# Designing a nanobody against YjbR

An arginine on a strand of the YjbR protein from Actinopolymorpha lends its positive charge to a site that also holds glutamates, valines and a loop methionine. The binder is a nanobody (VHH) of 121 residues. All structures and binding outcomes here are computed, and none has been tested by experiment.

Target sequence: MTAEAPPSDDRQREELIESARIALKSAGYRSHPRVGMAGKQYGIEIPYPSLPEISVVLRCDRWDGRWVFRQTGCRPVADADDLETLIAWVKELVEPPYGIQP

Starting nanobody: EVQLLESGGGLVQPGGSLRLSCAASGFTVDDYYMSWVRQAPGKGPEWVSGIGEGSDSTYYADSVKGRFTISRDNSKNTLYLQMNSLRAEDTAVYYCAREDENEYGIVRSYRGQGTLVTVSS

Backbone model:
């Protein structure tokens, strides 16, 4: 049995957000972390490419015992380690035909 | 009325430094997530740095970590970006932004007119 302790929830969340940021960047989407009070990351911000003054924040939360990405007040869009599903959701939300029009 | 006025841009040689300022009126900068965003010629906007509401916690894009420092002076209601070790790829119009997030995670940014930073020999 190893003696290493598991990472804290805060560290796990930061690692998941970073993994998502890297995956989104590789898929051609800009993103950056969002932080709340006390300086802790809580989610990832994804600007709309055609209207960059608007963006969406996906929270990285525990949901029924698993890590997920979700909008505030909404059901999860993807398990946090399911980066293919996350990227597909981002593509349909922020790019045509369903992206925000000026 | 929400107003943001960026200043401090200019022409600087590679390796040089500049400090950008963003004077805010119509709101208290400490109450909001504030950020710096830049837009290089022919490119889309790129988030550079952010500072959390009511906190000293600061965050940076990988491309600027260790070179740039965001800060806030609440007595002057002003946001700053100290830029050191400037490179040609830092050439851009720099905007400060107030980031309003609603209860559903939709963010609307308020930005000023921007200040041009040119890094060239």
């Amino acid at each position: 049995m190893t003696a290493e302790a598991p990472p804290s929830d805060d560290r796990q969340r930061e690692e998941l957000i970073e993994s998502a940021r890297i995956a989104l960047k590789s898929a051609g989407y800009r993103s950056h972390p969002r932080v709340g009070m006390a300086g802790k990351q809580y989610g990832i911000e994804i600007p709309y490419p055609s209207l960059p003054e608007i963006s969406v924040v996906l929270r990285c939360d525990r949901w029924d015992g698993r890590w997920v990405f979700r909008q505030t007040g909404c059901r999860p869009v993807a398990d946090a380690d399911d980066l293919e599903t996350l990227i597909a959701w981002v593509k349909e939300l922020v790019e045509p035909p369903y992206g925000i029009q000026p | 009325e929400v107003q943001l006025l960026e200043s401090g841009g200019g022409l600087v040689q590679p390796g040089g430094s500049l400090r950008l300022s963003c004077a805010a009126s119509g709101f208290t900068v400490d109450d909001y997530y504030m950020s710096w965003v830049r837009q290089a010629p022919g490119k889309g906007p790129e988030w550079v740095s952010g500072i959390g509401e009511g906190s000293d916690s600061t965050y940076y894009a990988d491309s600027v970590k260790g070179r740039f420092t965001i800060s806030r002076d609440n007595s002057k209601n002003t946001l700053y970006l100290q830029m050191n070790s400037l490179r040609a790829e830092d050439t851009a119009v720099y905007y400060c932004a107030r980031e309003d997030e609603n209860e559903y995670g939709i963010v609307r940014s308020y930005r000023g007119q921007g200040t041009l930073v040119t890094v060239s020999s």

Numbering is sequential along each chain and follows no antibody scheme. The arginine, target R34, forms a salt bridge with binder E101, while the nanobody's CDR3 loop pairs backbone to backbone with target E53, S55 and V57. Each candidate is made from the best design so far, called the parent, and its changes carry forward only if it is predicted to do better.

## 1. G105I

What does G105I do to binding? It is predicted to weaken it greatly. In the parent, G105 of CDR3 makes a backbone hydrogen bond with target V57, whereas the candidate has no reliable bound structure. Glycine has no side chain and unusual backbone freedom, and either property may matter here.

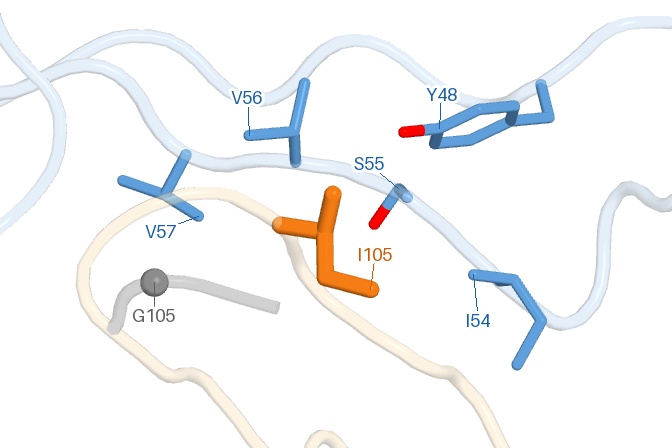
G105I laid onto the parent's pose near target I54, S55, V56 and V57, with the old residue gray, the new one orange and the target blue. Each close-up shows one of several predicted models, with close polar atoms joined by dashes; the description keeps to bonds found in a majority of the models.

## 2. V107I

How does V107I affect binding? Very unfavourably, in the prediction. V107 of CDR3 rests against target E45 and S55 and pairs with the S55 backbone. Isoleucine is only one carbon larger, yet this candidate cannot be placed with confidence. The contacts do not explain why.

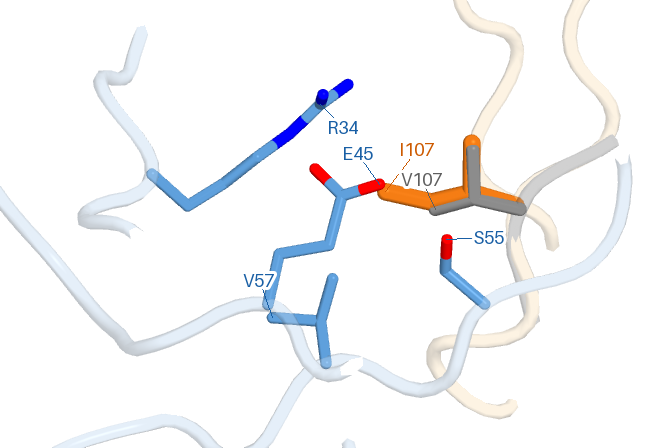
V107I beside target R34, E45, S55 and V57.

## 3. E103A+V107I

What consequence does E103A+V107I have? Predicted binding becomes much weaker. In CDR3, E103 only grazes target T72, while V107 lies along target S55. The candidate's placement is uncertain, so trimming the peripheral glutamate does not rescue V107I.

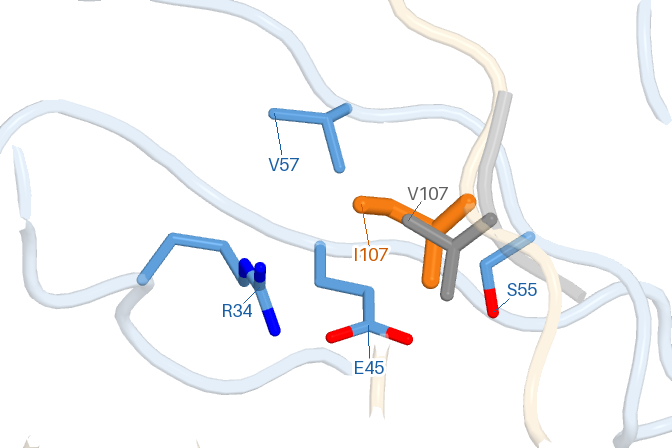
The V107I change of this pair, with target R34, E45, S55 and V57.

## 4. E99Q+Y104L

Would E99Q+Y104L mature affinity? No, computed affinity erodes sharply. In the parent's CDR3, E99 sits near the like charge of target E45, and the Y104 backbone hydrogen-bonds to target Q71. The candidate loses a charge and an aromatic ring together and gives no dependable complex, so this result cannot apportion the blame.

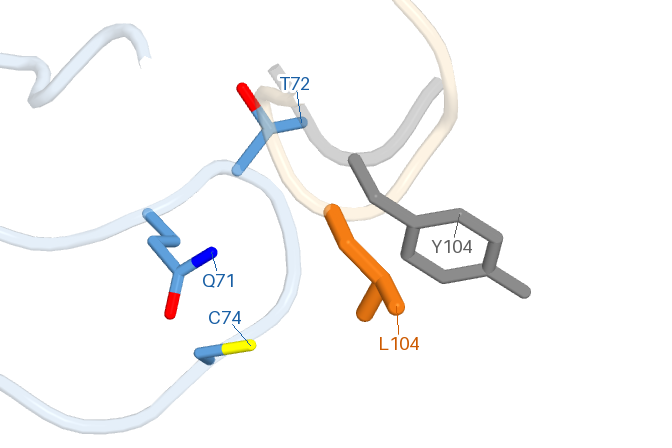
Y104L near target Q71, T72 and C74.

## 5. S109R

Would S109R bind better or worse than the parent? Worse, as modelled. S109 of CDR3 touches target E53 and pairs with its backbone. Arginine might seem a good partner for that glutamate, but no clear binding mode emerges. A small side chain may suit this end of the pairing better.

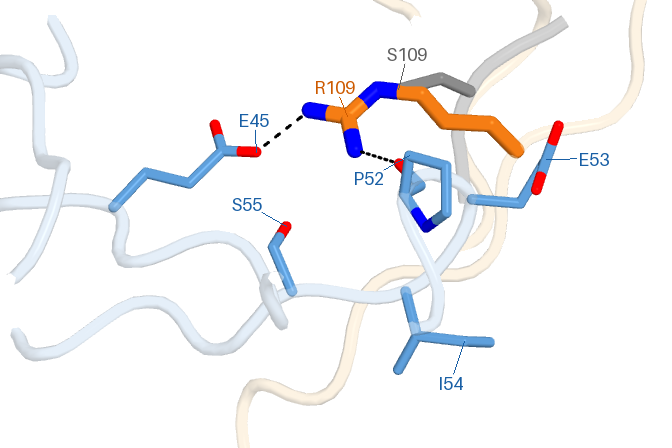
S109R with target E45, P52, E53, I54 and S55.

## 6. E101D+S109F

Should we expect E101D+S109F to improve the binder? No, expect a steep decline. Besides its salt bridge to target R34, binder E101 hydrogen-bonds to target Y42 and touches V57. The shorter aspartate may not reach, or phenylalanine may crowd CDR3's pairing with target E53. Without a trustworthy structure, both remain guesses.

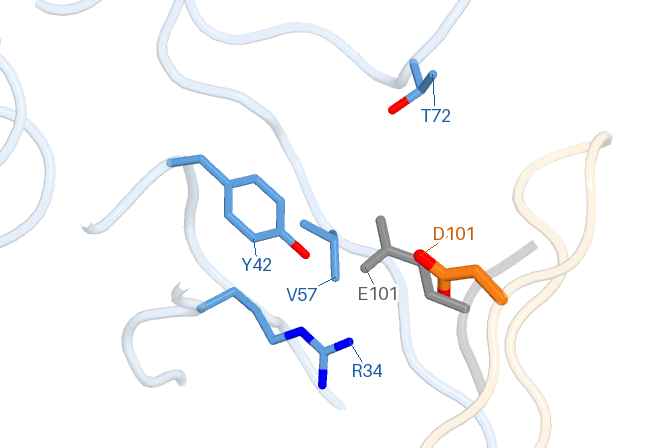
E101D laid onto the parent's pose among target R34, Y42, V57 and T72.

## 7. E53R+S57N

What does E53R+S57N do to binding? It weakens predicted binding severely. In CDR2, binder E53 leans on target M37, and S57 hydrogen-bonds to the backbone of target G39. Reversing a charge and enlarging the serine could each disturb the fit to this loop, but the candidate's contacts are unresolved.

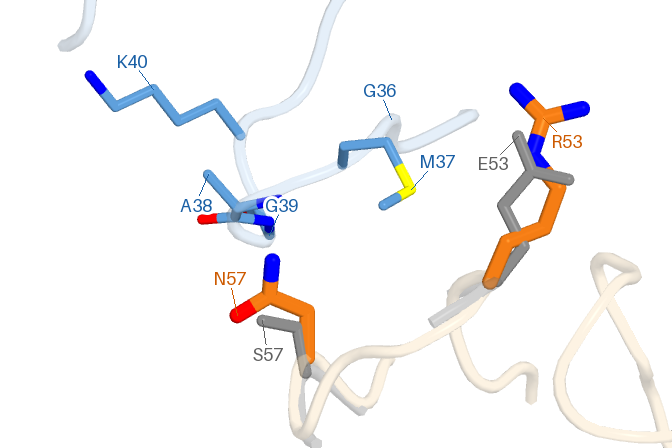
E53R+S57N overlaid on the parent's pose along target G36 to K40.

## 8. G105L

What is the effect of G105L? Modelled binding suffers badly. The backbone bond from binder G105 to target V57 gives way to an uncertain arrangement. Leucine branches farther from the backbone than isoleucine, so the branch point is probably not the issue.

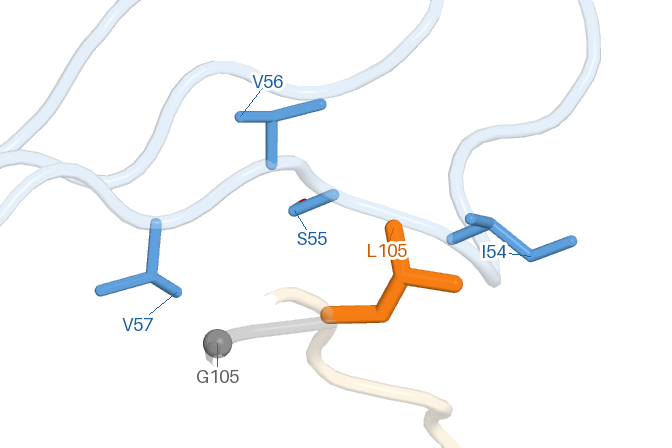
G105L next to target I54, S55, V56 and V57.

## 9. R108H

What follows from R108H? Binding is predicted to become weaker. R108 of CDR3 lies against target I54, while the candidate finds no convincing position. Arginine's long, flexible stem can cover a hydrophobic neighbour, which the shorter histidine may do less well.

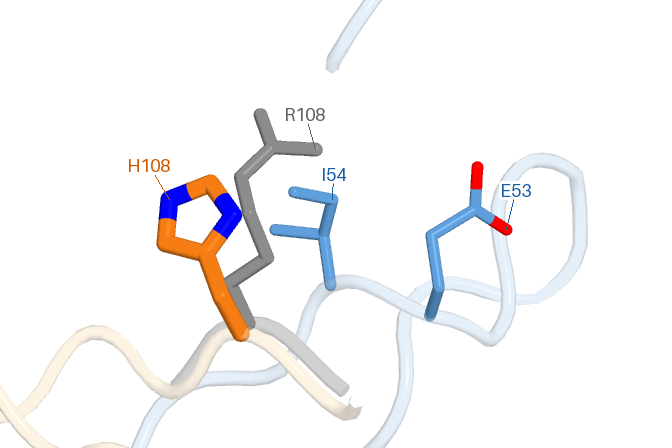
R108H beside target E53 and I54.

## 10. E53I+S109D

Does E53I+S109D count as affinity maturation? No, predicted affinity falls a long way. In the parent, binder E53 meets target M37, and binder S109 pairs with target E53. Aspartate could repel that target glutamate, though neither change is isolated and the candidate's geometry is unreliable.

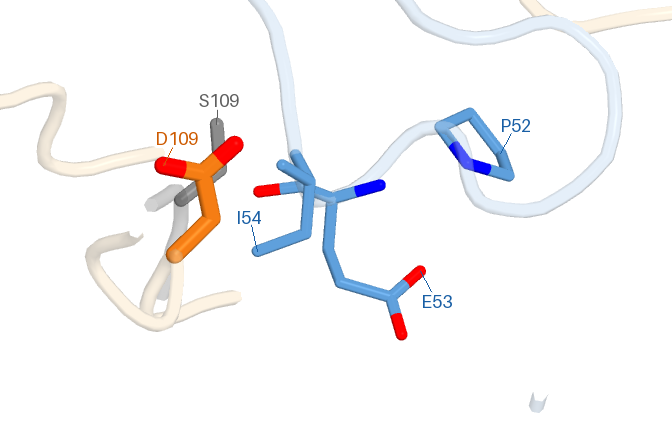
S109D laid onto the parent's pose by target P52, E53 and I54.

## 11. E53K

Does E53K bind better or worse than the parent? The prediction is worse. Binder E53 contacts target M37, and where lysine would sit is unclear. Contact with an uncharged methionine does not explain a preference for glutamate.

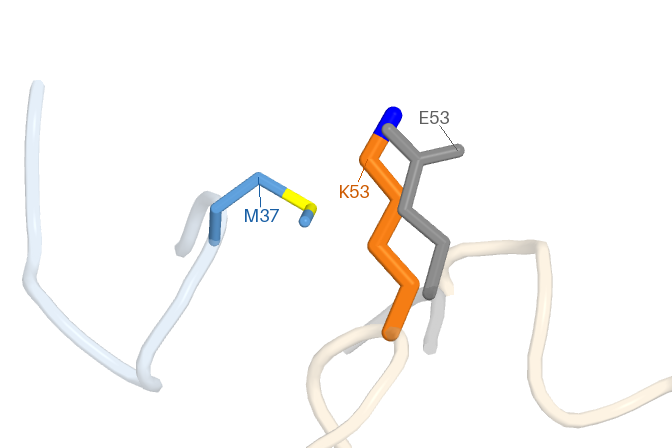
Binder change E53K beside target M37.

## 12. G52P+V107I

If we introduce G52P+V107I, should the binder improve? Yes, improvement is expected, and this candidate becomes the parent. G52 of CDR2 only brushes target V35, whereas proline nestles against G36 and M37. Binder I107 keeps the backbone bond to target S55 and the contact with E45, and its other packing shifts from S55 to R34 and V57.

Nearby, binder S55 now touches target M37 and hydrogen-bonds to its backbone, and binder Y59 trades its hydrogen bond to target G39 for one to Q41. Binder Y33 loses its packing with target V35, as does binder S57 with G39.

Since V107I alone does poorly, proline makes the difference in this pair, perhaps by filling space and stiffening CDR2. Whether isoleucine adds anything is unknown.

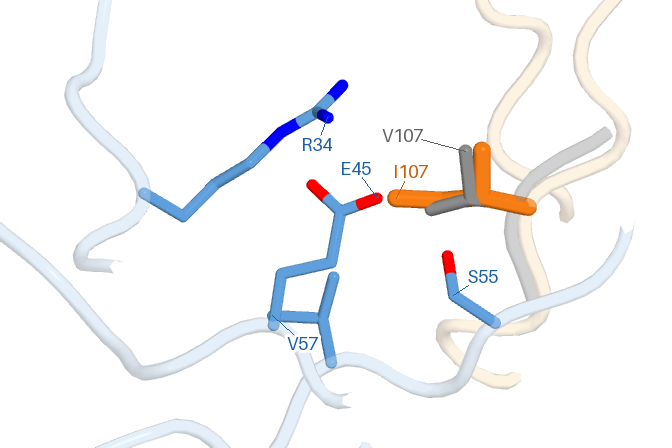
The V107I change among target R34, E45, S55 and V57.

## 13. G105D

What does G105D do to binding? It weakens it drastically in the prediction. Binder G105 still pairs with target V57 in the new parent, but the candidate yields no credible complex. A charged residue fails as the hydrophobic ones do, which suggests a constraint of space or backbone shape.

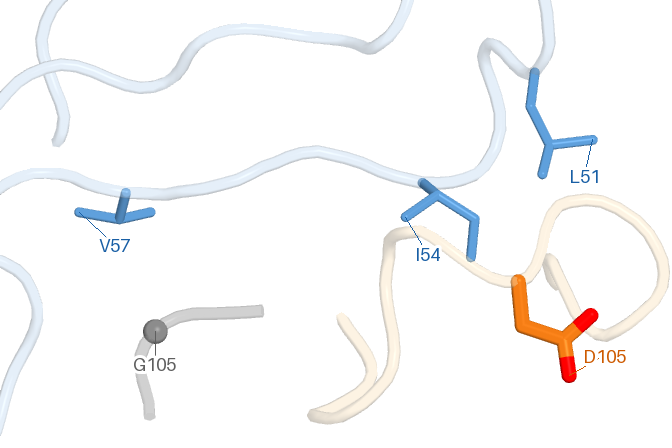
G105D overlaid on the parent's pose near target L51, I54 and V57.

## 14. P52W+Y59F

How does P52W+Y59F affect binding? The computed effect is strongly unfavourable. In CDR2, P52 fits against target G36 and M37, while Y59 touches target P33 and V35 and hydrogen-bonds to Q41. Tryptophan may be too bulky, and phenylalanine lacks tyrosine's hydroxyl. The candidate has no settled placement, and either change could be responsible.

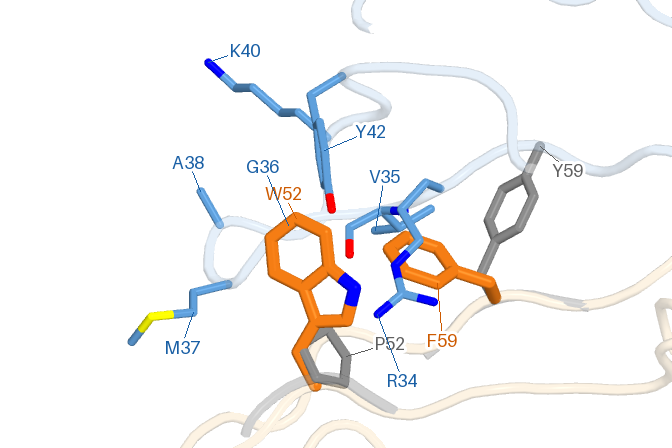
P52W+Y59F laid onto the parent's pose near target R34 to A38, K40 and Y42.

## 15. G105H

What consequence does G105H have? Modelled binding becomes far weaker, and the backbone link from binder position 105 to target V57 can no longer be established. Histidine's ring plausibly meets the same geometric limit as the other replacements.

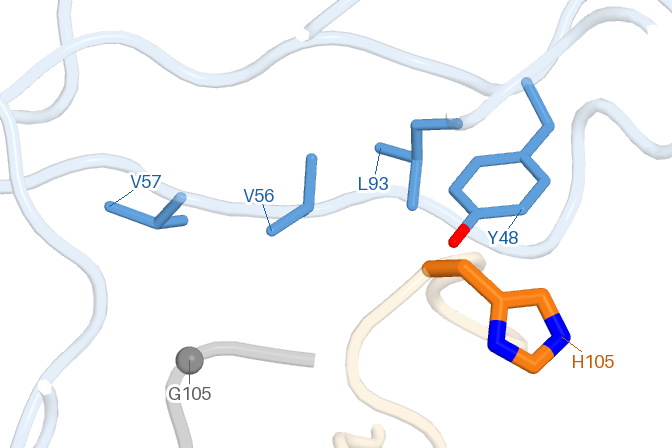
G105H superimposed on the parent's pose with target Y48, V56, V57 and L93.

## 16. E99Q

Is E99Q an affinity-maturing change? Yes, predicted affinity rises, and the change carries forward. In the parent, E99 of CDR3 forms a salt bridge with target R34 but lies close to the negative target E45. Glutamine hydrogen-bonds to both. Its neutral amide can donate and accept hydrogen bonds, so it probably relieves repulsion while still holding the arginine.

This casts suspicion on Y104L in candidate 4, although the parent differs too.

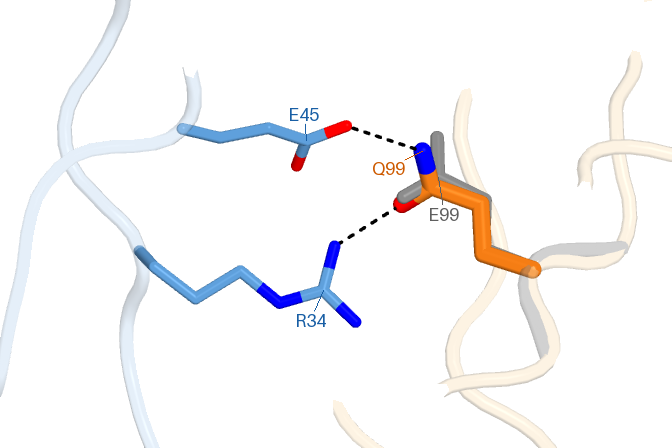
E99Q with target R34 and E45.

## 17. Y33H

Would Y33H bind better or worse than the parent? Better, as modelled, and it becomes the new parent. Y33 of CDR1 rests against target R34. Histidine keeps that contact and adds a hydrogen bond, as an uncharged imidazole can by accepting one from arginine. That gain may outweigh the lost contact between binder Y59 and target P33.

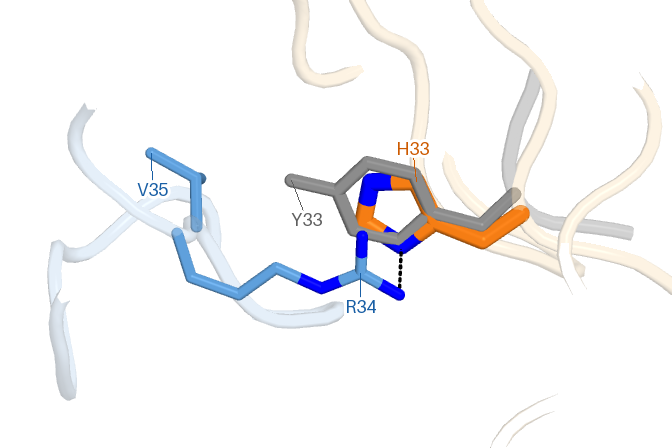
Y33H beside target R34 and V35.

## 18. G105A

Should we expect G105A to improve the binder? No, expect a large decline. The parent's G105 bonds to the backbone of target V57, and adding even a methyl group leaves the complex ill defined. The position appears to need glycine's minimal size or its backbone angles.

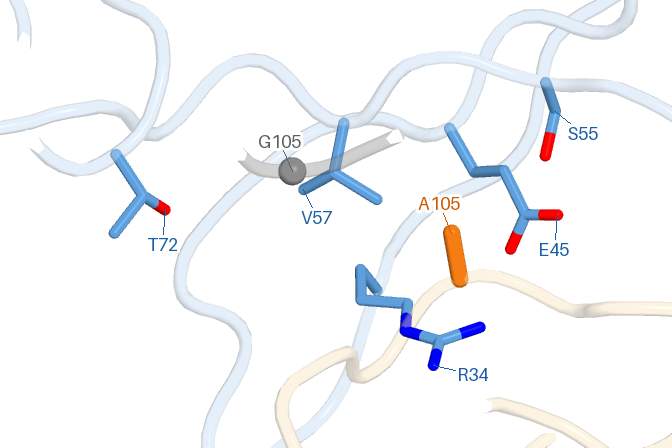
G105A laid onto the parent's pose with target R34, E45, S55, V57 and T72.

## Which design comes out best?

The best design carries Y33H+G52P+E99Q+V107I. It is predicted to bind far better than the starting nanobody, and its interface is modelled with confidence.

Final sequence: EVQLLESGGGLVQPGGSLRLSCAASGFTVDDYHMSWVRQAPGKGPEWVSGIPEGSDSTYYADSVKGRFTISRDNSKNTLYLQMNSLRAEDTAVYYCARQDENEYGIIRSYRGQGTLVTVSS

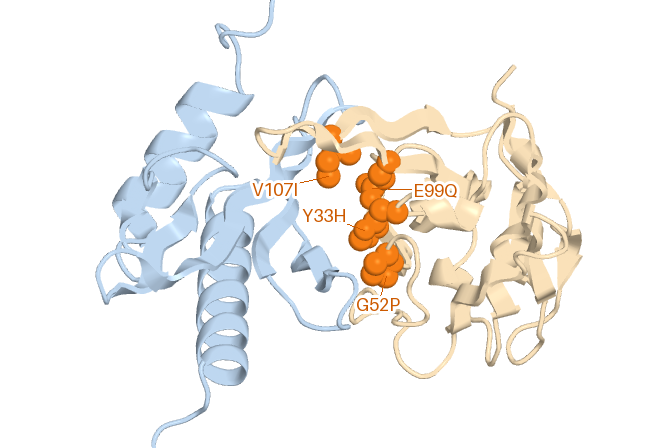
The whole final complex, with the target pale blue, the binder pale orange and the side chains that differ from the start as orange spheres.

## What does this target want from a binder?

Around target R34, the predictions favor complementary polar side chains on the binder: E101 for the salt bridge, H33 for packing and a hydrogen bond, and neutral Q99, which also suits the nearby target E45.

Along target E53 to V57, they favor backbone pairing through binder G105, I107 and S109, with binder I106 and R108 covering target V56 and I54. At target V35 to G39, they favor a compact proline at binder position 52, supported by hydrogen bonds from binder S55 and S57 and packing from binder E53 and Y59. Framework residues P45 and W47 also contact the target, but are never varied.

Above all, the predictions argue against replacing binder G105. They also disfavor S109R, R108H and E53K, and accept I107 only alongside the CDR2 proline. The losing candidates lack reliable structures, so the reasons for avoiding their changes remain inferences.